The target is a YbjN domain-containing protein from Gammaproteobacteria, and the sequence used here may represent a single domain of it. The binding site is a face of β-strands and adjoining loops, where nonpolar side chains lie among charged and polar ones. The binder is a 64-residue miniprotein that meets this face through its N-terminal loop and its first and third helices.

Target sequence: MQPNTPSDSPSPLEQYIEQLRAMEIDIEAMDAQAARIRQDHLEFVLVVATDEPAFFQLMLPGVWQAADAANRLLLLETANDVMNTLKAAKLVVHNEAVHVSVEQFVEGPDQGVALIPGLLELLKSAVAEFQERLGMGEAPRVH

Starting binder sequence: SFSFDLYKATKDPKALRAAKARLRQAIREADEGGSGDDEEDREFYQRMLDFLESIEENDPKLRQ

Modelled complex:
Amino acid sequence: MQPNTPSDSPSPLEQYIEQLRAMEIDIEAMDAQAARIRQDHLEFVLVVATDEPAFFQLMLPGVWQAADAANRLLLLETANDVMNTLKAAKLVVHNEAVHVSVEQFVEGPDQGVALIPGLLELLKSAVAEFQERLGMGEAPRVH
Amino acid sequence: SFSFDLYKATKDPKALRAAKARLRQAIREADEGGSGDDEEDREFYQRMLDFLESIEENDPKLRQ
């Protein structure tokens, strides 16, 4: 019986996963350096490189998909506006999708794990701001 | 799944090609699975594939 292996030290990503699960965050590995987080009907990706453990990326891929090419310029302008009003969030428009992300340097996994719940809220706020600006037809306000 | 490396895919064109191939395979397998959970996974994989394509388009070193 072989209950352990010689290189059985947890990877940086595995340390994040273990601790985030202890906080009841739904997270599963995608590969050795990336994991999927499910929250609020959204699917996020956490990337923690084994050879760069003091850095992580948290991403919400494909937030918006518009139906035609005319929307691409509007998506670009909206993404730029959102980035000018939010700290740390990056929005990348490709085709008719918007990818929202944040990248963070940390001292180690404990600090990174502590930041992630707030960063998930930041990314959800970026989505909400993007949708609000894009959808000028929100319920009308009466003066 | 194993054998692709999302982090390295953003840095190395061979890894990027492998990651895209792996995602396309996962999409095909989800299409053949026939469950509602497979459809949610399929959509996620499609969004990840689009993400990798955006990286490739914006970085000439990754286009080979």
């Amino acid at each position: 019986m072989q209950p352990n292996t010689p290189s059985d030290s947890p990877s940086p990503l595995e340390q994040y996963i273990e601790q985030l699960r202890a906080m009841e965050i739904d997270i599963e590995a995608m590969d050795a350096q990336a994991a999927r987080i499910r929250q609020d009907h959204l699917e996020f990706v956490l990337v923690v490189a084994t050879d760069e453990p003091a850095f992580f990326q948290l991403m919400l891929p494909g937030v918006w998909q518009a139906a035609d090419a005319a929307n691409r310029l509007l998506l670009l302008e909206t993404a730029n506006d959102v980035m000018n009003t939010l700290k740390a969030a990056k929005l990348v428009v490709h085709n008719e999708a918007v990818h929202v992300s944040v990248e963070q340097f940390v001292e180690g996994p404990d600090q990174g794990v502590a930041l992630i719940p707030g960063l998930l809220e930041l990314l959800k706020s970026a989505v909400a701001e993007f949708q609000e600006r894009l959808g000028m037809g929100e319920a009308p306000r009466v003066h | 799944s194993f054998s692709f490396d999302l982090y390295k895919a953003t840095k190395d064109p061979k890894a990027l090609r492998a990651a895209k191939a792996r995602l396309r395979q996962a999409i095909r397998e989800a299409d053949e699975g026939g469950s509602g959970d497979d459809e949610e996974d399929r959509e996620f994989y499609q969004r990840m594939l689009d993400f990798l394509e955006s990286i490739e388009e914006n970085d000439p070193k990754l286009r080979q």

All structures and changes in binding come from computational prediction, and none is measured. Each mutant is built on and compared with the current lead, initially the starting design. Mutated residues always belong to the binder.

## Mutant 1

This mutant has phenylalanine in place of Leu6 and asparagine in place of Asp41. Leu6, in helix 1, rests on target Ala34 and makes a backbone hydrogen bond to Asp31, while Asp41, in helix 3, forms salt bridges with target Arg36 and Arg38. The predicted effect is a looser hold on the target.

Phe6 lies against target Val45, Val47 and Met59, and Asn41 hydrogen-bonds to Arg36. Binder Asp50 also loses its hydrogen bonds to target His94 and Asn95. The larger ring may shift the binder, but the two mutations cannot be judged separately.

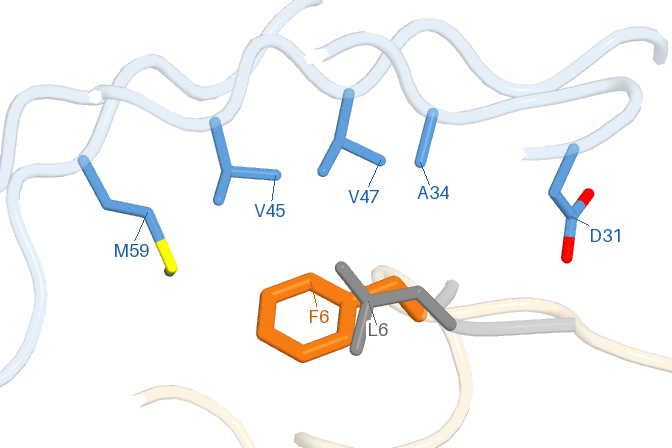
Phenylalanine (orange) in place of Leu6 (gray), with target Asp31, Ala34, Val45, Val47 and Met59 (blue). Only one of the repeated predictions is pictured each time, with dashes for its possible hydrogen bonds; some don't hold up in repeat predictions, and the text doesn't count them.

## Mutant 2

Methionine in place of Leu6 is combined with three helix 3 mutations: tryptophan in place of Phe44, leucine in place of Arg47 and asparagine in place of Phe51. On the target, Leu6 contacts Asp31 and Ala34; Phe44 covers Met30, Arg36, Glu43 and Val45; Arg47 lies on Pro61 and Gly62; and Phe51 meets Met59 and His99. With these mutations, predicted affinity falls sharply.

No reliable pose emerges. Enlarging one central ring while replacing another with a small polar group plausibly disrupts the nonpolar packing.

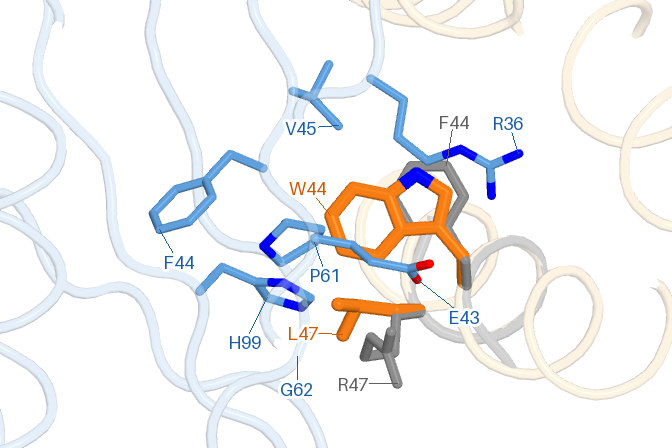
Tryptophan in place of Phe44 and leucine in place of Arg47, overlaid on the earlier pose near target Arg36, Glu43, Val45, Pro61 and Gly62.

## Mutant 3

Helix 3 receives tyrosine in place of Met48, which contacts target Val45 and Pro61, and methionine in place of Glu57, which hydrogen-bonds to target His94. Versus the current lead, the mutant is predicted to bind far worse.

Its placement is uncertain. A rigid, hydroxyl-bearing ring may fit poorly where methionine lay, and Met57 cannot reproduce the glutamate's hydrogen bond.

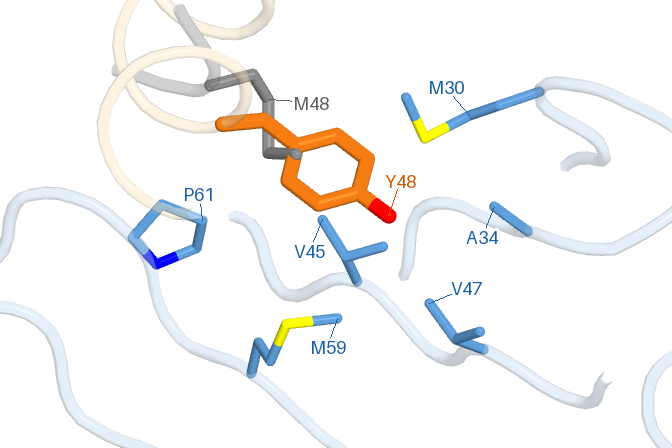
Tyrosine in place of Met48, with target Met30, Val45, Met59 and Pro61.

## Mutant 4

The mutations are valine in place of Ser1, in the N-terminal loop, and proline in place of Glu40, in helix 3. The original residues only graze target Met30 and Glu43, respectively. The modelled grip loosens.

Both replacements remain peripheral. Binder Leu6 gains contact with target Val47, but binder Asp50 loses its hydrogen bonds to target His94, Asn95 and His99. Proline lacks a backbone amide hydrogen and may disturb the helix that carries Asp50.

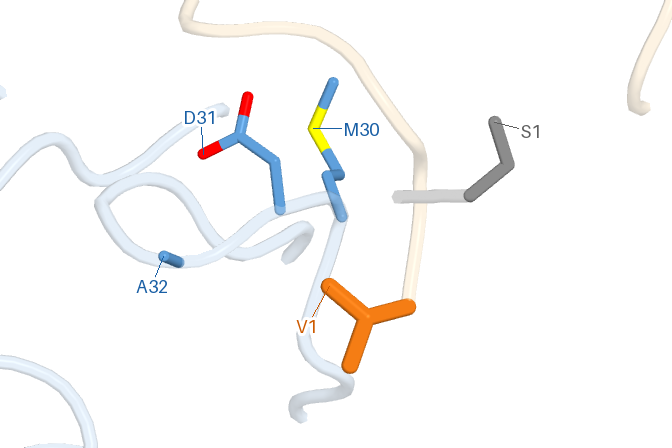
Valine in place of Ser1, with target Met30, Asp31 and Ala32.

## Mutant 5

Here glutamine stands in place of Tyr7, and tryptophan in place of Phe44. Tyr7, in helix 1, lies against target Gln33, Val47 and Ala49 and hydrogen-bonds to Glu52; Phe44 covers the target patch around Met30 and Val45. Computed affinity drops steeply.

The binder has no dependable orientation. Glutamine lacks the broad packing surface of tyrosine, and tryptophan, shared with mutant 2, may be too large for position 44.

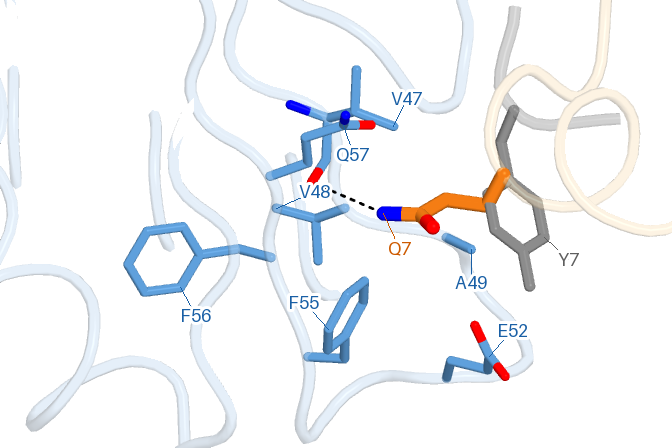
Glutamine in place of Tyr7, with target Val47, Ala49, Glu52 and Gln57.

## Mutant 6

This mutant carries phenylalanine in place of Tyr7, whose hydrogen-bond partner is target Glu52, and aspartate in place of Phe44, whose target neighbors include Val45 and Glu43. Relative to the current lead, predicted binding is much weaker.

Again the pose is unresolved. Phe7 lacks the hydroxyl, and Asp44 would bring negative charge to a partly nonpolar patch beside Glu43. Either could contribute.

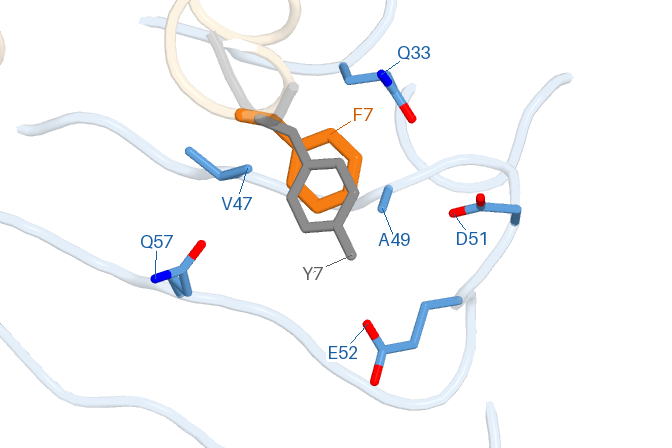
Phenylalanine in place of Tyr7, overlaid on the earlier pose near target Gln33, Val47, Ala49 and Glu52.

## Mutant 7

Valine in place of Phe4, a loop residue that brushes target Asp31, accompanies glutamate in place of Asp41, the partner of target Arg36 and Arg38. The predicted result is a weaker hold.

Val4 stays marginal, and Glu41 pairs with Arg36 alone. Binder Tyr7 trades packing on target Gln33 for packing on Glu52. The longer acid may fit less well, although removing the Phe4 ring could also matter.

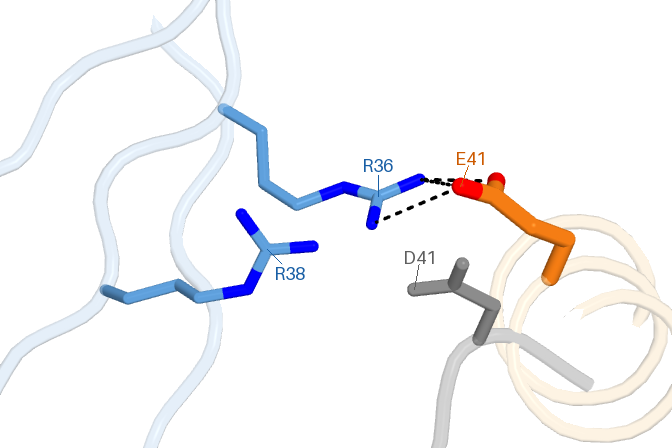
Glutamate in place of Asp41, with target Arg36 and Arg38.

## Mutant 8

Asparagine is introduced in place of Asp5, which hydrogen-bonds to target Gln33 just before helix 1, and isoleucine in place of Glu53, which skims target His94 from helix 3. Predicted affinity declines markedly.

No pose can be assigned with confidence, and the modest original contacts do not explain so large a loss.

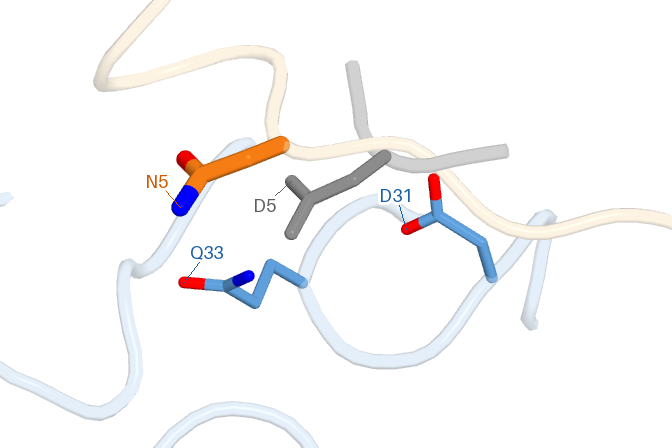
Asparagine in place of Asp5, with target Asp31 and Gln33.

## Mutant 9

This mutant has alanine in place of Ser1 and leucine in place of Glu40, residues that make glancing contact with target Met30 and Glu43. Compared with the current lead, it is expected to bind worse.

Neither new side chain touches the target consistently. Such minor contact changes leave the decline unexplained.

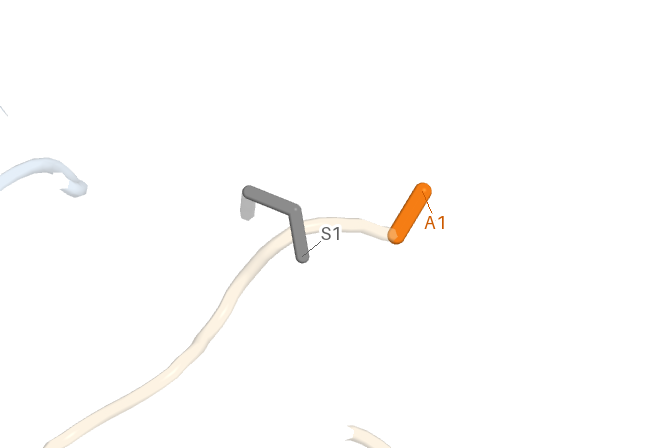
Alanine in place of Ser1, with the earlier binder overlaid on the new pose and no target residue near enough to draw.

## Mutant 10

Helix 1 receives glutamate in place of Lys8 and glutamine in place of Thr10. Neither original residue has a persistent target contact. The predicted hold tightens, and this mutant becomes the current lead.

Gln10 hydrogen-bonds to target Gln57, Glu8 brushes Gln33, and binder Leu6 gains contact with target Val47. Glutamine probably spans a gap that threonine cannot, though its contribution is not isolated.

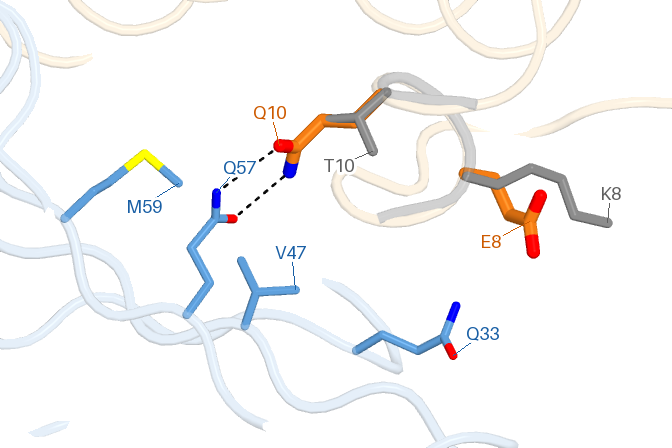
Glutamine in place of Thr10 and glutamate in place of Lys8, with target Gln33, Val47, Gln57 and Met59.

## Mutant 11

The mutations are leucine in place of Ser1, serine in place of Asp5, alanine in place of Arg47 and aspartate in place of Glu53. In the current lead, Ser1 has no stable contact, Asp5 hydrogen-bonds to target Gln33 but sits near the like-charged Asp31, and Glu53 grazes target His94. Arg47 forms a salt bridge with target Glu43, hydrogen-bonds to the Pro61 backbone and lies on Pro61 and Gly62. Modelled affinity rises, and all four mutations are carried forward.

Leu1 settles on target Ala29 and Met30, and binder Phe2 gains packing and a backbone hydrogen bond with Met30, which binder Phe4 releases. Ser5 keeps the Gln33 bond without the charge repulsion. Ala47 retains only Pro61, and Asp53 stays peripheral. A better-seated N-terminal loop may outweigh the lost arginine contacts.

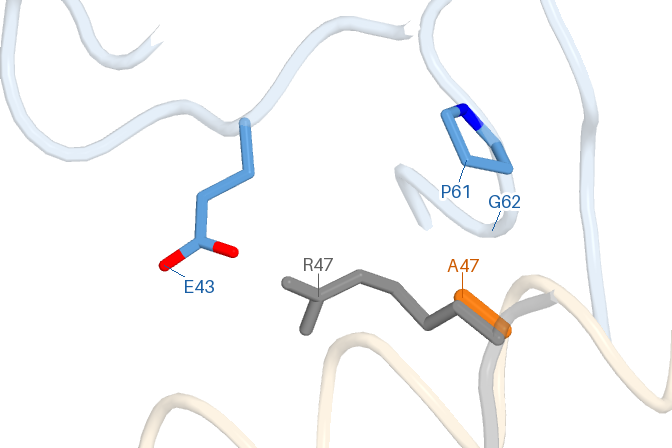
Alanine in place of Arg47, with target Glu43, Pro61 and Gly62.

## Mutant 12

Asparagine in place of Asp41 is now paired with leucine in place of Met48. Asp41 bridges target Arg36 and Arg38 but lies near Glu43, and Met48 contacts target Val45 and Pro61. Versus the current lead, the mutant is predicted to bind better, and it takes over that role.

Asn41 hydrogen-bonds to Arg36, and Leu48 rests on target Met30 and Pro61, while binder Leu6 loses target Val47. Leucine may suit this nonpolar patch, and a neutral amide avoids repelling Glu43. Because Asn41 also occurs in mutant 1, its value may depend on the accompanying mutations.

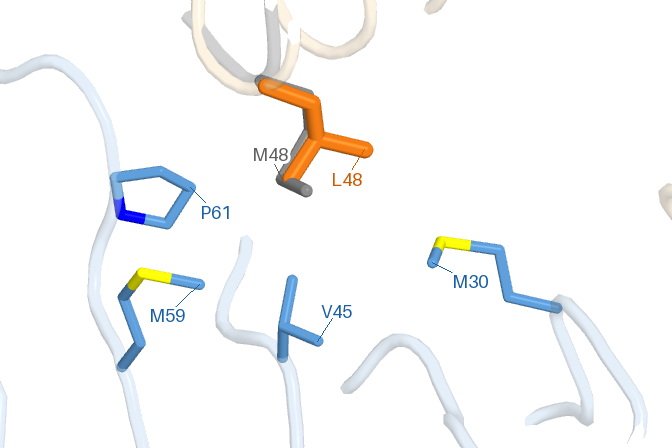
Leucine in place of Met48, with target Met30, Val45, Met59 and Pro61.

## Mutant 13

This mutant has methionine in place of Phe2, glycine in place of Gln10, glutamine in place of Glu40 and isoleucine in place of Asp50. Phe2 bonds to the backbone of target Met30, Gln10 bonds to target Gln57, and Glu40 sits near target Glu43. Asp50, in helix 3, hydrogen-bonds to target His94, Asn95 and His99. The predicted grip is far looser.

Met2 keeps the backbone bond and packs against Met30, and new hydrogen bonds link Gln40 to Glu43 and binder Ser54 to His99. However, Gly10 loses Gln57, Ile50 contacts only target Gln65, and binder Leu48 leaves Met30. Losing the polar anchors at positions 10 and 50 probably outweighs the gains.

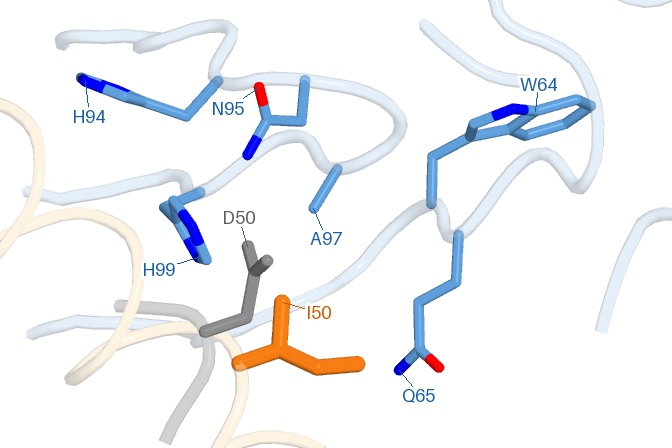
Isoleucine in place of Asp50, with target Gln65, His94, Asn95 and His99.

## Mutant 14

Leucine stands in place of Ala47, which touches target Pro61, and lysine in place of Glu57, which hydrogen-bonds to target His94. With this pair, computed affinity falls.

Leu47 reaches both Pro61 and Gly62. Lys57 rests on His94 without the hydrogen bond and approaches the like-charged target Arg72, while binder Asp50 loses its hydrogen bonds. The charge reversal plausibly unsettles this end of the helix, though added bulk at position 47 may contribute.

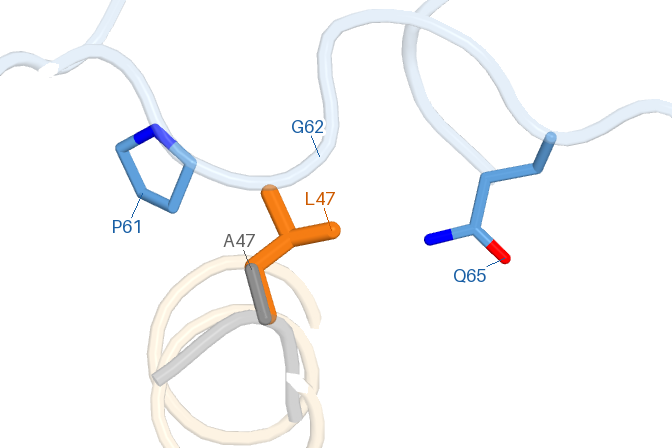
Leucine in place of Ala47, with target Pro61, Gly62 and Gln65.

## Mutant 15

The mutations are tyrosine in place of Phe4, which skims target Asp31, and leucine in place of Phe51, which contacts target Met59 and His99. Against the current lead, predicted binding is weaker.

Tyr4 remains marginal. Leu51 keeps both partners and adds target Pro61, and binder Asn41 gains a bond to target Arg38, but binder Leu48 loses target Met30. A flat ring may fit against Met59 and His99 better than a branched chain does.

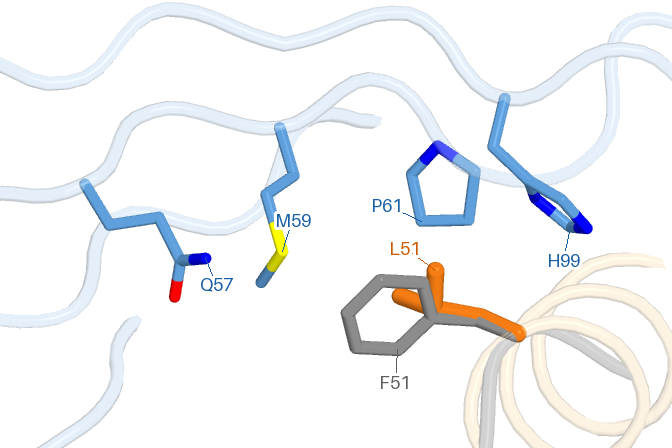
Leucine in place of Phe51, with target Gln57, Met59, Pro61 and His99.

## Mutant 16

This mutant carries methionine in place of Leu1, histidine in place of Phe4, arginine in place of Glu8 and glycine in place of Asp50. On the target, Leu1 covers Ala29, Met30 and Asp31; Phe4 grazes Asp31; Glu8 lies near the like-charged Asp51; and Asp50 bonds to His94, Asn95 and His99. The modelled hold is much looser.

Met1 and His4 make no lasting contact, Arg8 only brushes target Gln33, and binder Leu48 again loses Met30. Gly50 scarcely reaches the histidines and may also destabilize its helix. The binder probably loses anchorage in both the N-terminal loop and helix 3.

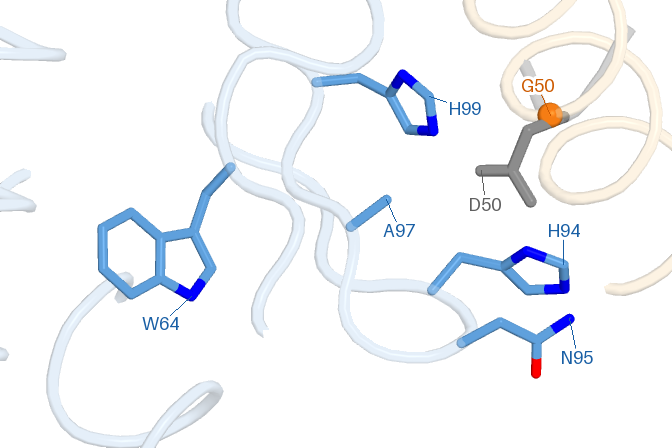
Glycine in place of Asp50, with target His94, Asn95, Ala97 and His99.

## What the predictions favor

The best design overall is mutant 12, which has a confidently modelled interface and is predicted to bind far better than the starting design. It carries the mutations Leu1, Ser5, Glu8, Gln10, Asn41, Ala47, Leu48 and Asp53.

Final binder sequence: LFSFSLYEAQKDPKALRAAKARLRQAIREADEGGSGDDEENREFYQALLDFLDSIEENDPKLRQ

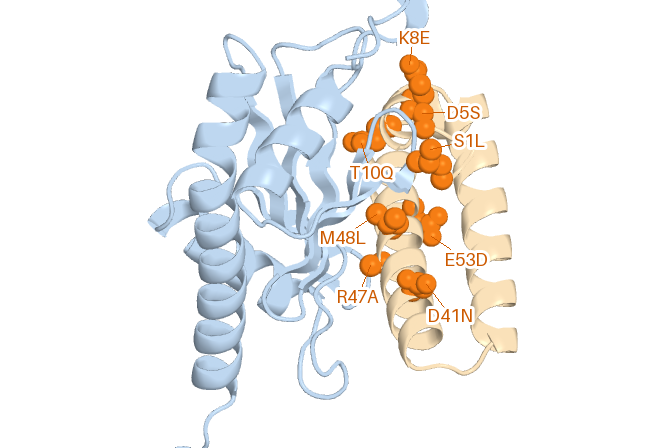
The final complex, with the target in pale blue, the binder in pale orange and side chains that differ from the start as orange spheres.

Every mutant combines mutations, so preferences at single positions are inferences. The predictions favor a nonpolar center in helix 3, with phenylalanine at binder positions 44 and 51 and leucine at 48 covering target Met30, Val45, Met59 and Pro61. Alanine suffices at 47. Along the target segment from Ala29 to Ala34, they favor leucine at binder positions 1 and 6, a backbone hydrogen bond from position 2 and a small neutral hydrogen-bonding residue at 5. Tyrosine at 7 supplies both packing and hydrogen bonds to target Asp51 and Glu52.

Around this center, the favored polar pairings are binder Gln10 with target Gln57, binder Asn41 with target Arg36, and binder Asp50 and Glu57 with the target's His94 region. Asp50 appears especially important, since both mutants that replace it fare far worse and several other declines coincide with loss of its hydrogen bonds. The predictions argue against larger rings at positions 6, 44 and 48, charge at 44, loss of the aromatic residues at 7 and 51, proline at 40, and a positive charge at 57 near target Arg72.